# Designing a minibinder against dipeptidase PepE

The target is dipeptidase PepE: MKALLGSGGIGTQERRTMYRALMAEHFSGCKRVVFVPFAGHDHDGYTNRMREYAGDSDYELIGLHEFDDHLTAIESMDGIYVGGGNTWLLVRELHERGLIEPIREAILERGIPYAGVSAGSNAACPTMQTTNDMPITLVPSFETFNIIPFQINPHYHPGGIWFRESEEGDFEKHFGETRARRISEYHETHDLPVIGLYEGSFLRCENGRHELLGNKAAIIRKGEEVFTVNPGVILSDELTIL

The starting minibinder is: GLMNDFWIKVERLTKEAKAKGMPAQEFVKRAHELLAEIKAKDGSIDPNELFDDVAIYAAYHGGMNYFDLIMA

Backbone model:
């Protein structure tokens, strides 16, 4: 199993350059990578934008929506990349199209590399339940690809917001309700650790090693104080908690 | 100071964006121009972290889609 699982935050030049390098390394040896745009609505536009972000990489992104037969498309591709957007929409589409098991099998049995960003990282988890996204549609099941043994909360942040109280006042950073607080509700009924990925963060997962790259991550475990780890650590080796 | 001046400009941009229905790509381009200005004046600024804060601000105050901002 080989996965690259990102939050978001590729809108700065430094992060976009890092993103491109990580994707090129991850899909090294791949010629055709299928892009799954179903977390968004404009599938052609989204696929074209992700081709632009790939730059002059050696792999080609081909939108899954461009094929009439999605199962045949998945079987013919060297890699899979699931884009972000709304996780509820994505998971509904994956279930209704019968794609959960075929994609899981491609990753776990054929061993093709998987990449996911935002909702695509939620889709790699056992369930979608640690998404931040609005439940804009019903899903047949919370089950997702289950290629990692923990949950991800993408777009994690400590809750700080800049504002000023009046036009005569200065802007200050104020802290409100945190992602960790919201995840504590998940832990009322579930036990899996949750990795809060800051923007610009990636987990590079291979053979039980989960290397944190780019930016930091929050480690959120049931009944324990939340703590933050810096990029460069191997979560499975250094924390023994995944 | 520099940080307050930056945020006043972000506030103005956000109000303009809300009033006009500004596309995310245009907002992000103009936000990066503001980031470049403050970075040039204070090299200790982390433009990645500050951009994330701008995106949060714009989503909350400007009615913009956060995912669109951070992926543009």
């Amino acid at each position: 199993m080989k996965a690259l699982l990102g939050s978001g935050g590729i809108g700065t030049q430094e992060r976009r350059t890092m993103y491109r390098a990580l994707m090129a390394e991850h899909f090294s040896g791949c010629k055709r990578v299928v892009f799954v745009p179903f977390a968004g609505h404009d599938h052609d536009g989204y696929t074209n934008r992700m081709r632009e972000y790939a730059g002059d990489s050696d792999y080609e992104l081909i939108g899954l929506h461009e094929f009439d037969d999605h199962l045949t498309a998945i079987e013919s591709m060297d890699g899979i990349y699931v884009g972000g957007g709304n996780t509820w929409l994505l998971v509904r589409e994956l279930h209704e199209r019968g794609l959960i098991e075929p994609i899981r099998e491609a990753i776990l049995e054929r061993g093709i590399p998987y990449a996911g960003v935002s909702a695509g990282s939620n889709a790699a988890c056992p369930t979608m339940q640690t998404t931040n996204d609005m439940p804009i549609t019903l899903v047949p099941s919370f089950e997702t690809f289950n290629i990692i043994p923990f949950q991800i909360n993408p777009h994690y942040h400590p809750g700080g917001i800049w504002f000023r109280e009046s036009e005569e006042g200065d802007f200050e950073k104020h802290f409100g309700e945190t992602r960790a607080r919201r995840i504590s509700e998940y832990h009322e009924t579930h036990d899996l650790p949750v990795i809060g990925l800051y923007e610009g963060s990636f987990l590079r997962c291979e053979n039980g090693r989960h290397e944190l790259l780019g930016n930091k991550a929050a480690i959120i475990r049931k009944g324990e104080e939340v703590f933050t780890v810096n990029p460069g650590v191997i979560l499975s080796d250094e924390l023994t908690i995944l | 100071g520099l940080m307050n001046d930056f945020w006043i400009k972000v506030e103005r941009l956000t109000k303009e964006a809300k009033a006009k229905g500004m596309p995310a790509q245009e907002f992000v381009k103009r936000a990066h121009e503001l980031l470049a200005e403050i970075k040039a004046k204070d090299g200790s600024i982390d433009p990645n972290e500050l951009f994330d804060d701008v995106a949060i601000y714009a989503a909350y105050h400007g009615g913009m889609n956060y995912f669109d901002l951070i992926m543009a």

All structures and binding effects here are model predictions, not experimental findings.

## 1. What does Glu11Gln + Phe67Leu do to the starting binder?

The pair underperforms in silico and is dropped. Gln11, in the binder's first helix, reduces a salt bridge with target Arg164 to a hydrogen bond. Leu67, in the fourth helix, touches target Gly85 and His155 but leaves Gly84 and Ser118. A flat ring may suit these exposed glycines better.

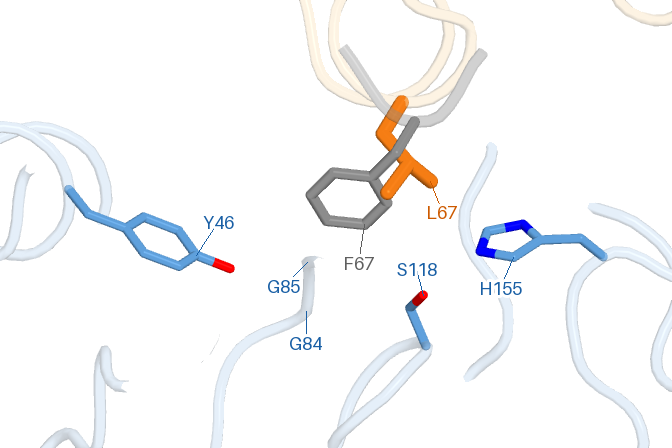
Phe67Leu beside target Tyr46, Gly84, Gly85, Ser118 and His155, with the old side chain gray, the new one orange and the target blue. Throughout, dashed lines are the polar contacts of just the one model drawn; the description keeps to bonds found in a majority of the models.

## 2. How does His32Asn + Ile56Arg fare?

It outperforms the start in silico and becomes the current lead. In the second helix, Asn32 trades packing on target Thr12 for a hydrogen bond to the target's Gly11 backbone. In the third, Arg56 gives up target Ile161 but adds a hydrogen bond to its packing on target His157. Either new bond could explain the gain.

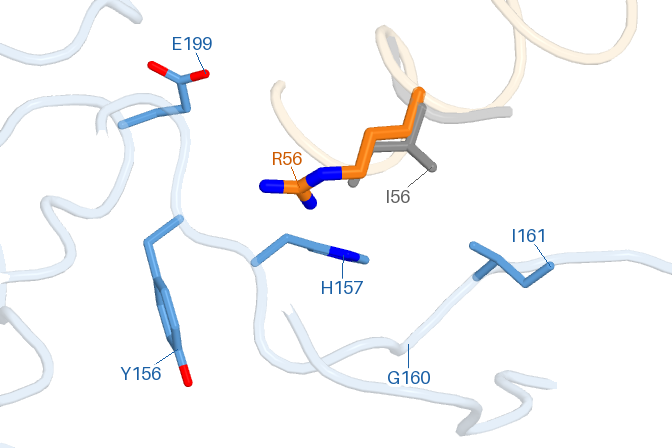
Ile56Arg near target His157 and Ile161.

## 3. What follows from Asn48His + Ile70Met?

The model finds this variant less likely to bind, so the current lead stays. His48, in the third helix, preserves hydrogen bonds to target Thr12 and Glu14. Met70, in the fourth, keeps its backbone bonds but packs on target Gly9 and Glu199 instead of Gly8 and His155. Binder Met71 also leaves target Gly8, suggesting a less snug tail.

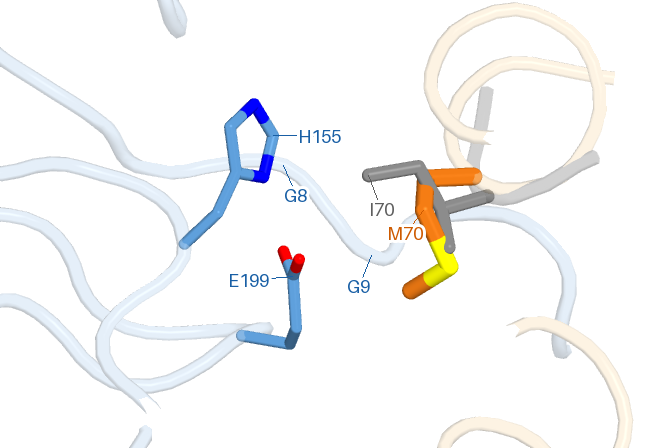
Ile70Met among target Gly8, Gly9, His155 and Glu199.

## 4. Where does Phe51His + Tyr60Lys take the design?

These third-helix swaps are predicted to be beneficial and join the current lead. His51 rests on target Gly11 and Thr12 just as phenylalanine does, and neither residue at binder position 60 steadily touches the target. The contacts leave the gain unexplained.

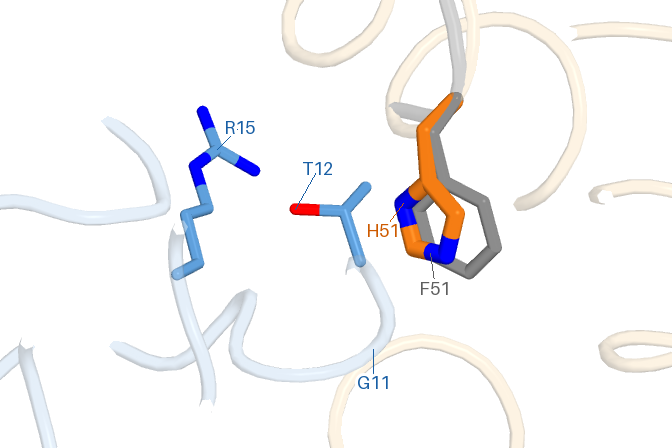
Phe51His beside target Gly11, Thr12 and Arg15.

## 5. What about Asn48Leu + Ile70His?

This is expected to hurt badly and is discarded. Leucine's side chain cannot make the hydrogen bonds to target Thr12 and Glu14, and only grazes target Arg15. His70 packs on target Gly9 and Glu199 rather than Gly8 and His155. The binder shifts, with its Asn32 and His51 both leaving target Gly11.

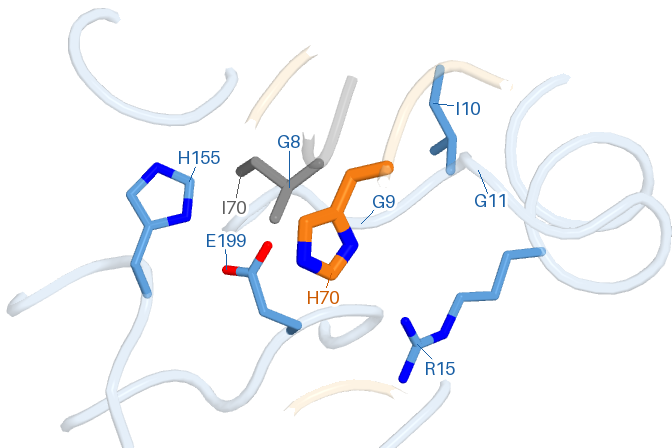
Ile70His near target Gly8 to Gly11, His155 and Glu199.

## 6. How does Asn4Asp + Tyr66Met + Ala72Ser compare?

It heavily underperforms the current lead in silico. In the first helix, Asp4 replaces a hydrogen bond to target Asp170 with a probably repulsive like charge. In the fourth, Met66 loses tyrosine's packing on target His155 and its hydrogen bond to target Glu199. The terminal Ser72 keeps a backbone bond to target Arg16 but loses the one to Tyr53.

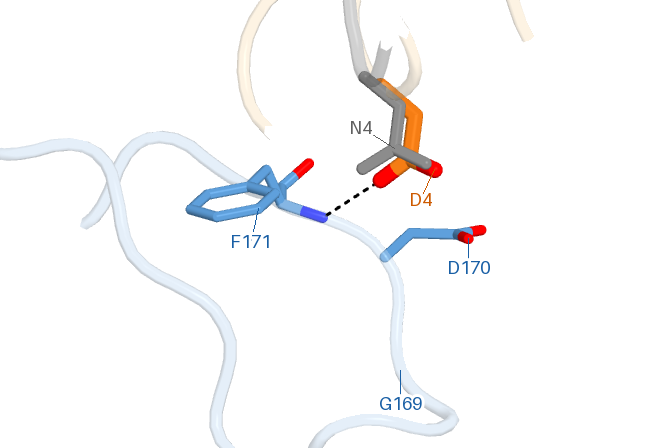
Asn4Asp next to target Asp170 and Phe171.

## 7. What happens with Asn4Leu + Ile70Asn?

The variant is much less likely to bind, by the model, and is set aside. Leu4 loses hydrogen bonds to target Asp170 and the target's Phe171 backbone, while binder Met3 and Ile8 leave target Trp162 and Phe171, respectively. Asn70 bonds to target Gly9 and Glu199 but forfeits the backbone-to-backbone pairing with Gly9 and Ile10. Both ends of the binder may be loosened.

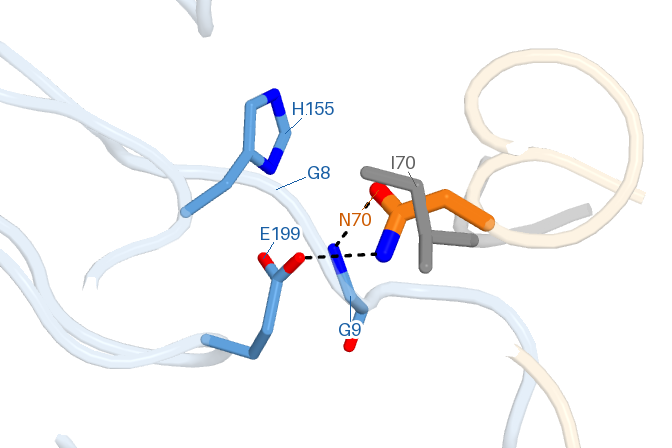
Ile70Asn among target Gly8, Gly9, His155 and Glu199.

## 8. What is the effect of Asn48Ser + Asp52Ala?

The pair is predicted to be strongly deleterious, and the current lead stands. The shorter Ser48 bonds to target Arg15 instead of Thr12 and Glu14. One helical turn away, Ala52 removes the salt bridge to that same arginine. Serine's new bond apparently cannot make up for these losses.

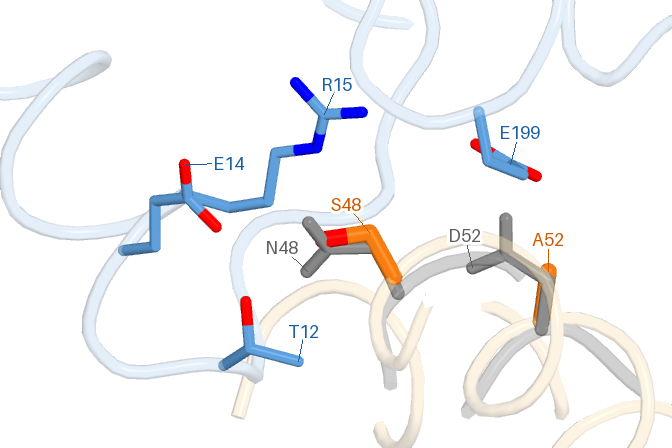
Asn48Ser + Asp52Ala facing target Thr12, Glu14, Arg15 and Glu199.

## 9. How does the model treat Trp7Val + Asn48His + Ile70Asn?

It expects the trio to hurt severely, so none is kept. No reliable binding arrangement emerges, leaving the new contacts unknown. Valine removes a large first-helix ring that lies against target Trp162 and Phe171, a plausible cost, but the other swaps also appear in earlier unfavorable trials.

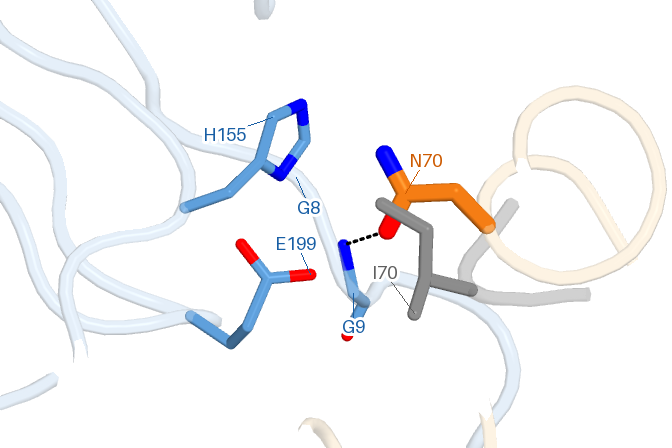
Ile70Asn with target Gly8, Gly9, His155 and Glu199.

## 10. What comes of Asn4Met + Ile70Tyr?

It underperforms by a wide margin in silico and is dropped. Met4 touches target Asp170 without asparagine's hydrogen bonds, and binder Met3 and Ile8 lose their packing, as they do with Leu4. Tyr70 gains a hydrogen bond to target Ser118 but loses the backbone bond to target Gly9. The recurring first-helix losses suggest that Asn4 positions its neighbors.

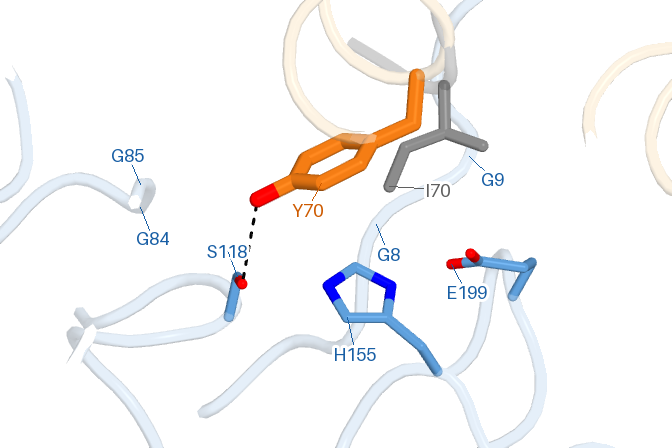
Ile70Tyr near target Gly8, Gly9, Ser118 and His155.

## 11. Where does His51Phe + Asn65Asp land?

It is predicted to be neutral, leaving the current lead in place. The restored Phe51 covers target Gly11 and Thr12 as histidine does, and binder loop position 65 has no lasting target contact before or after. Either ring seems acceptable at 51, so histidine may not explain the gain in trial 4.

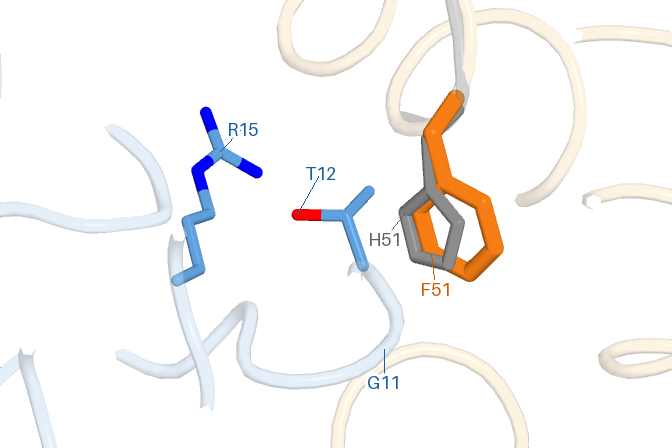
His51Phe beside target Gly11, Thr12 and Arg15.

## 12. What does Asp52Ser + Phe67Tyr bring?

The model judges it less likely to bind, and it is not kept. Tyr67 adds hydrogen bonds to target Tyr46 and the target's Gly84 backbone, but Ser52 gives up the salt bridge with target Arg15. The lost charge pair may outweigh the new bonds, or the hydroxyl may itself be costly to bury.

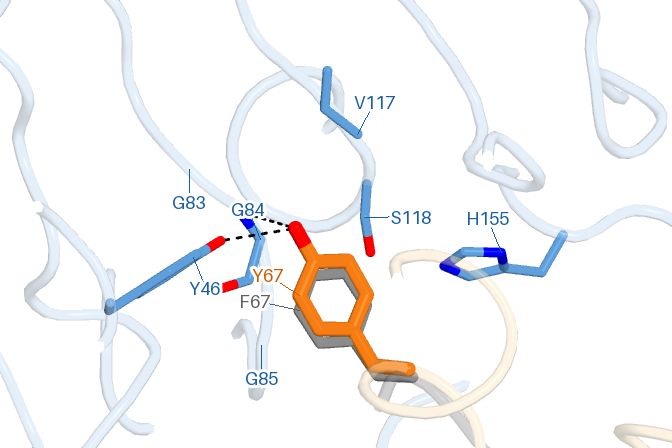
Phe67Tyr against target Tyr46, Gly84, Gly85 and Ser118.

## 13. How does Pro23Ser + Ala55Val + Ile70Thr perform?

The combination is expected to help and becomes the current lead. Binder positions 23, in a loop, and 55, in the third helix, stay without steady target contacts. Thr70 sheds packing on target Gly8 and His155 but hydrogen-bonds to target Gly9 and Glu199. Unlike Asn70, it also preserves backbone pairing with target Gly9 and Ile10, perhaps because it shares isoleucine's branched shape. The other swaps could still contribute through the fold.

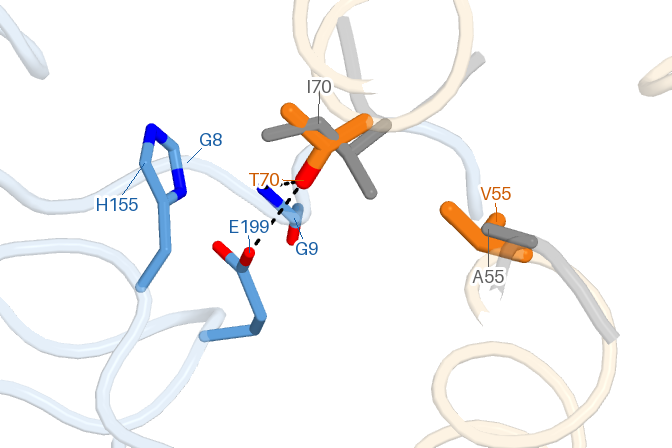
Ile70Thr + Ala55Val, with target Gly8, Gly9, His155 and Glu199.

## 14. What does Val28Ile + Ala72Met change?

It is predicted to be deleterious, so the current lead holds. Ile28, in the second helix, touches target Gly11 as valine does. Met72 abandons the backbone bond to target Arg16 for contacts with target Gly8, Val117 and Tyr46. Binder Phe67 meanwhile loses target Tyr46, Gly84 and Ser118, suggesting that the rearranged tail displaces it.

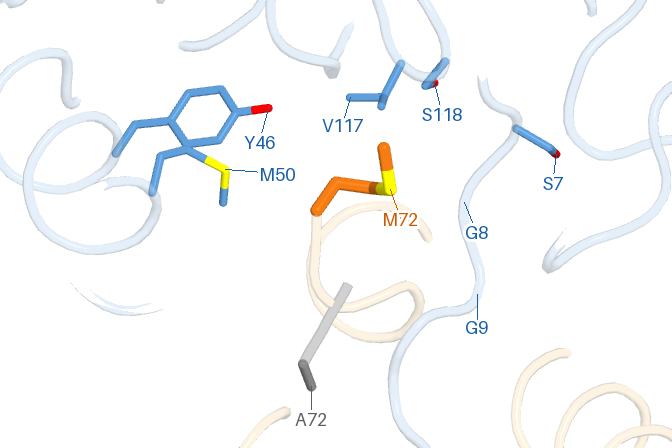
Ala72Met near target Gly8, Tyr46 and Val117, with the old binder laid onto the new pose.

## 15. What is the result of Glu11Gln + Val28Ala + Phe67Trp?

This set underperforms in silico and is left behind. Gln11 again loses the salt bridge to target Arg164, and Ala28 no longer reaches target Gly11. Trp67 spreads onto target Val117 and His155, while binder Met71 loses target Val117. The larger ring may simply take over its neighbor's space.

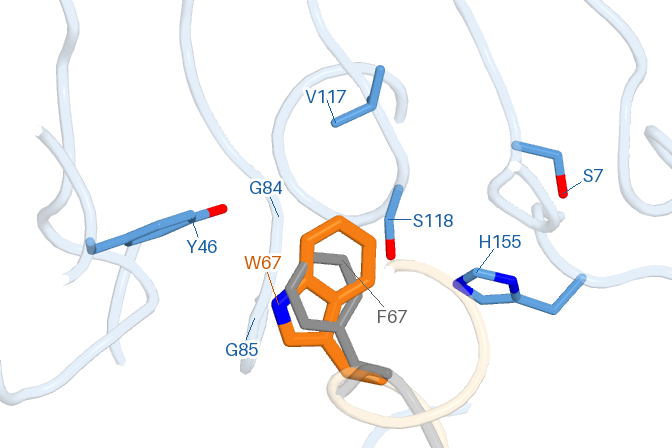
Phe67Trp among target Tyr46, Gly84, Gly85, Val117, Ser118 and His155.

## 16. And Glu11Ser + Asp52Arg + Ala72Asp?

By the model, this variant is far less likely to bind, and it is dropped. No dependable complex is predicted, so the explanation rests on the old contacts. Ser11 removes the charge paired with target Arg164, Arg52 would bring a positive charge toward target Arg15, and Asp72 adds another negative charge to the binder's end.

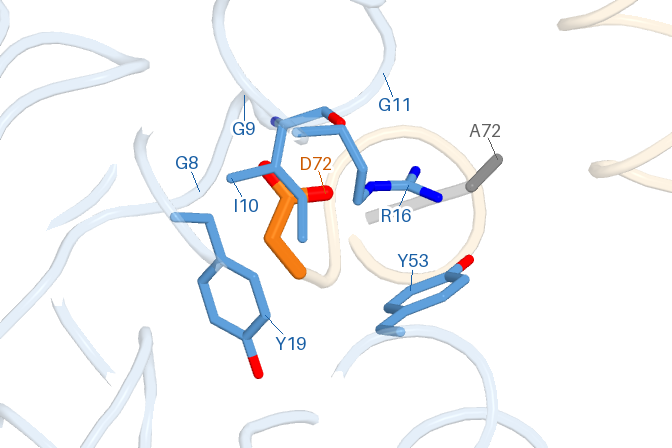
Ala72Asp near target Arg16, Tyr19 and Tyr53, with the variant laid onto the earlier design's pose.

## What this target wants

The best design comes from trial 13 and carries Pro23Ser + His32Asn + Phe51His + Ala55Val + Ile56Arg + Tyr60Lys + Ile70Thr. It far outperforms the start in silico, with a confidently predicted interface.

Its sequence is: GLMNDFWIKVERLTKEAKAKGMSAQEFVKRANELLAEIKAKDGSIDPNELHDDVVRYAAKHGGMNYFDLTMA

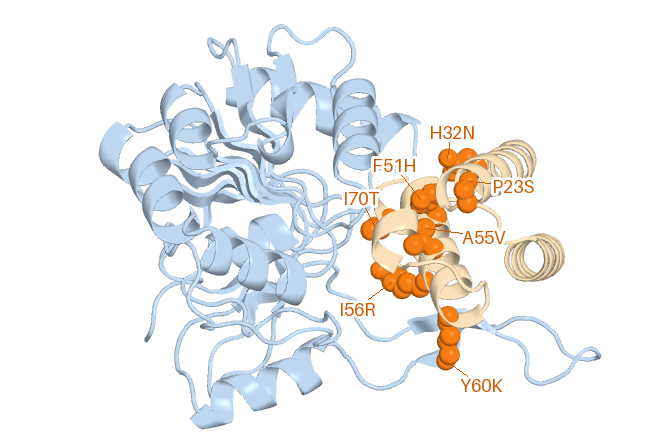
The final complex, with the target pale blue, the binder pale orange and side chains that differ from the start as orange spheres.

No swap is tested alone, so individual preferences are inferences. Along the binder's first helix, the predictions favor nonpolar Met3, Trp7 and Ile8 against target Trp162 and Phe171, a neutral amide at 4 beside target Asp170, and an acid at 11 for target Arg164.

In the middle helices, they favor Asn32 and Asn48 for hydrogen bonds to the target's Gly11 to Glu14 stretch, either histidine or phenylalanine at 51, an acid at 52 for target Arg15, and Arg56 for target His157. Binder Asp53, never varied, holds target Trp162 and Lys173.

Toward the binder's end, they favor Tyr66 at target His155 and Glu199, Phe67 over target Gly84 and Gly85, and a branched residue at 70, threonine in the best design, that keeps backbone pairing with target Gly9 and Ile10. Binder Met71 packs on target Val117, and a small Ala72 finishes the chain.

The predictions disfavor removing the salt bridges, placing like charges together, swapping Asn4 or Asn48 for nonpolar residues, and crowding the tail with larger side chains, even when those add contacts.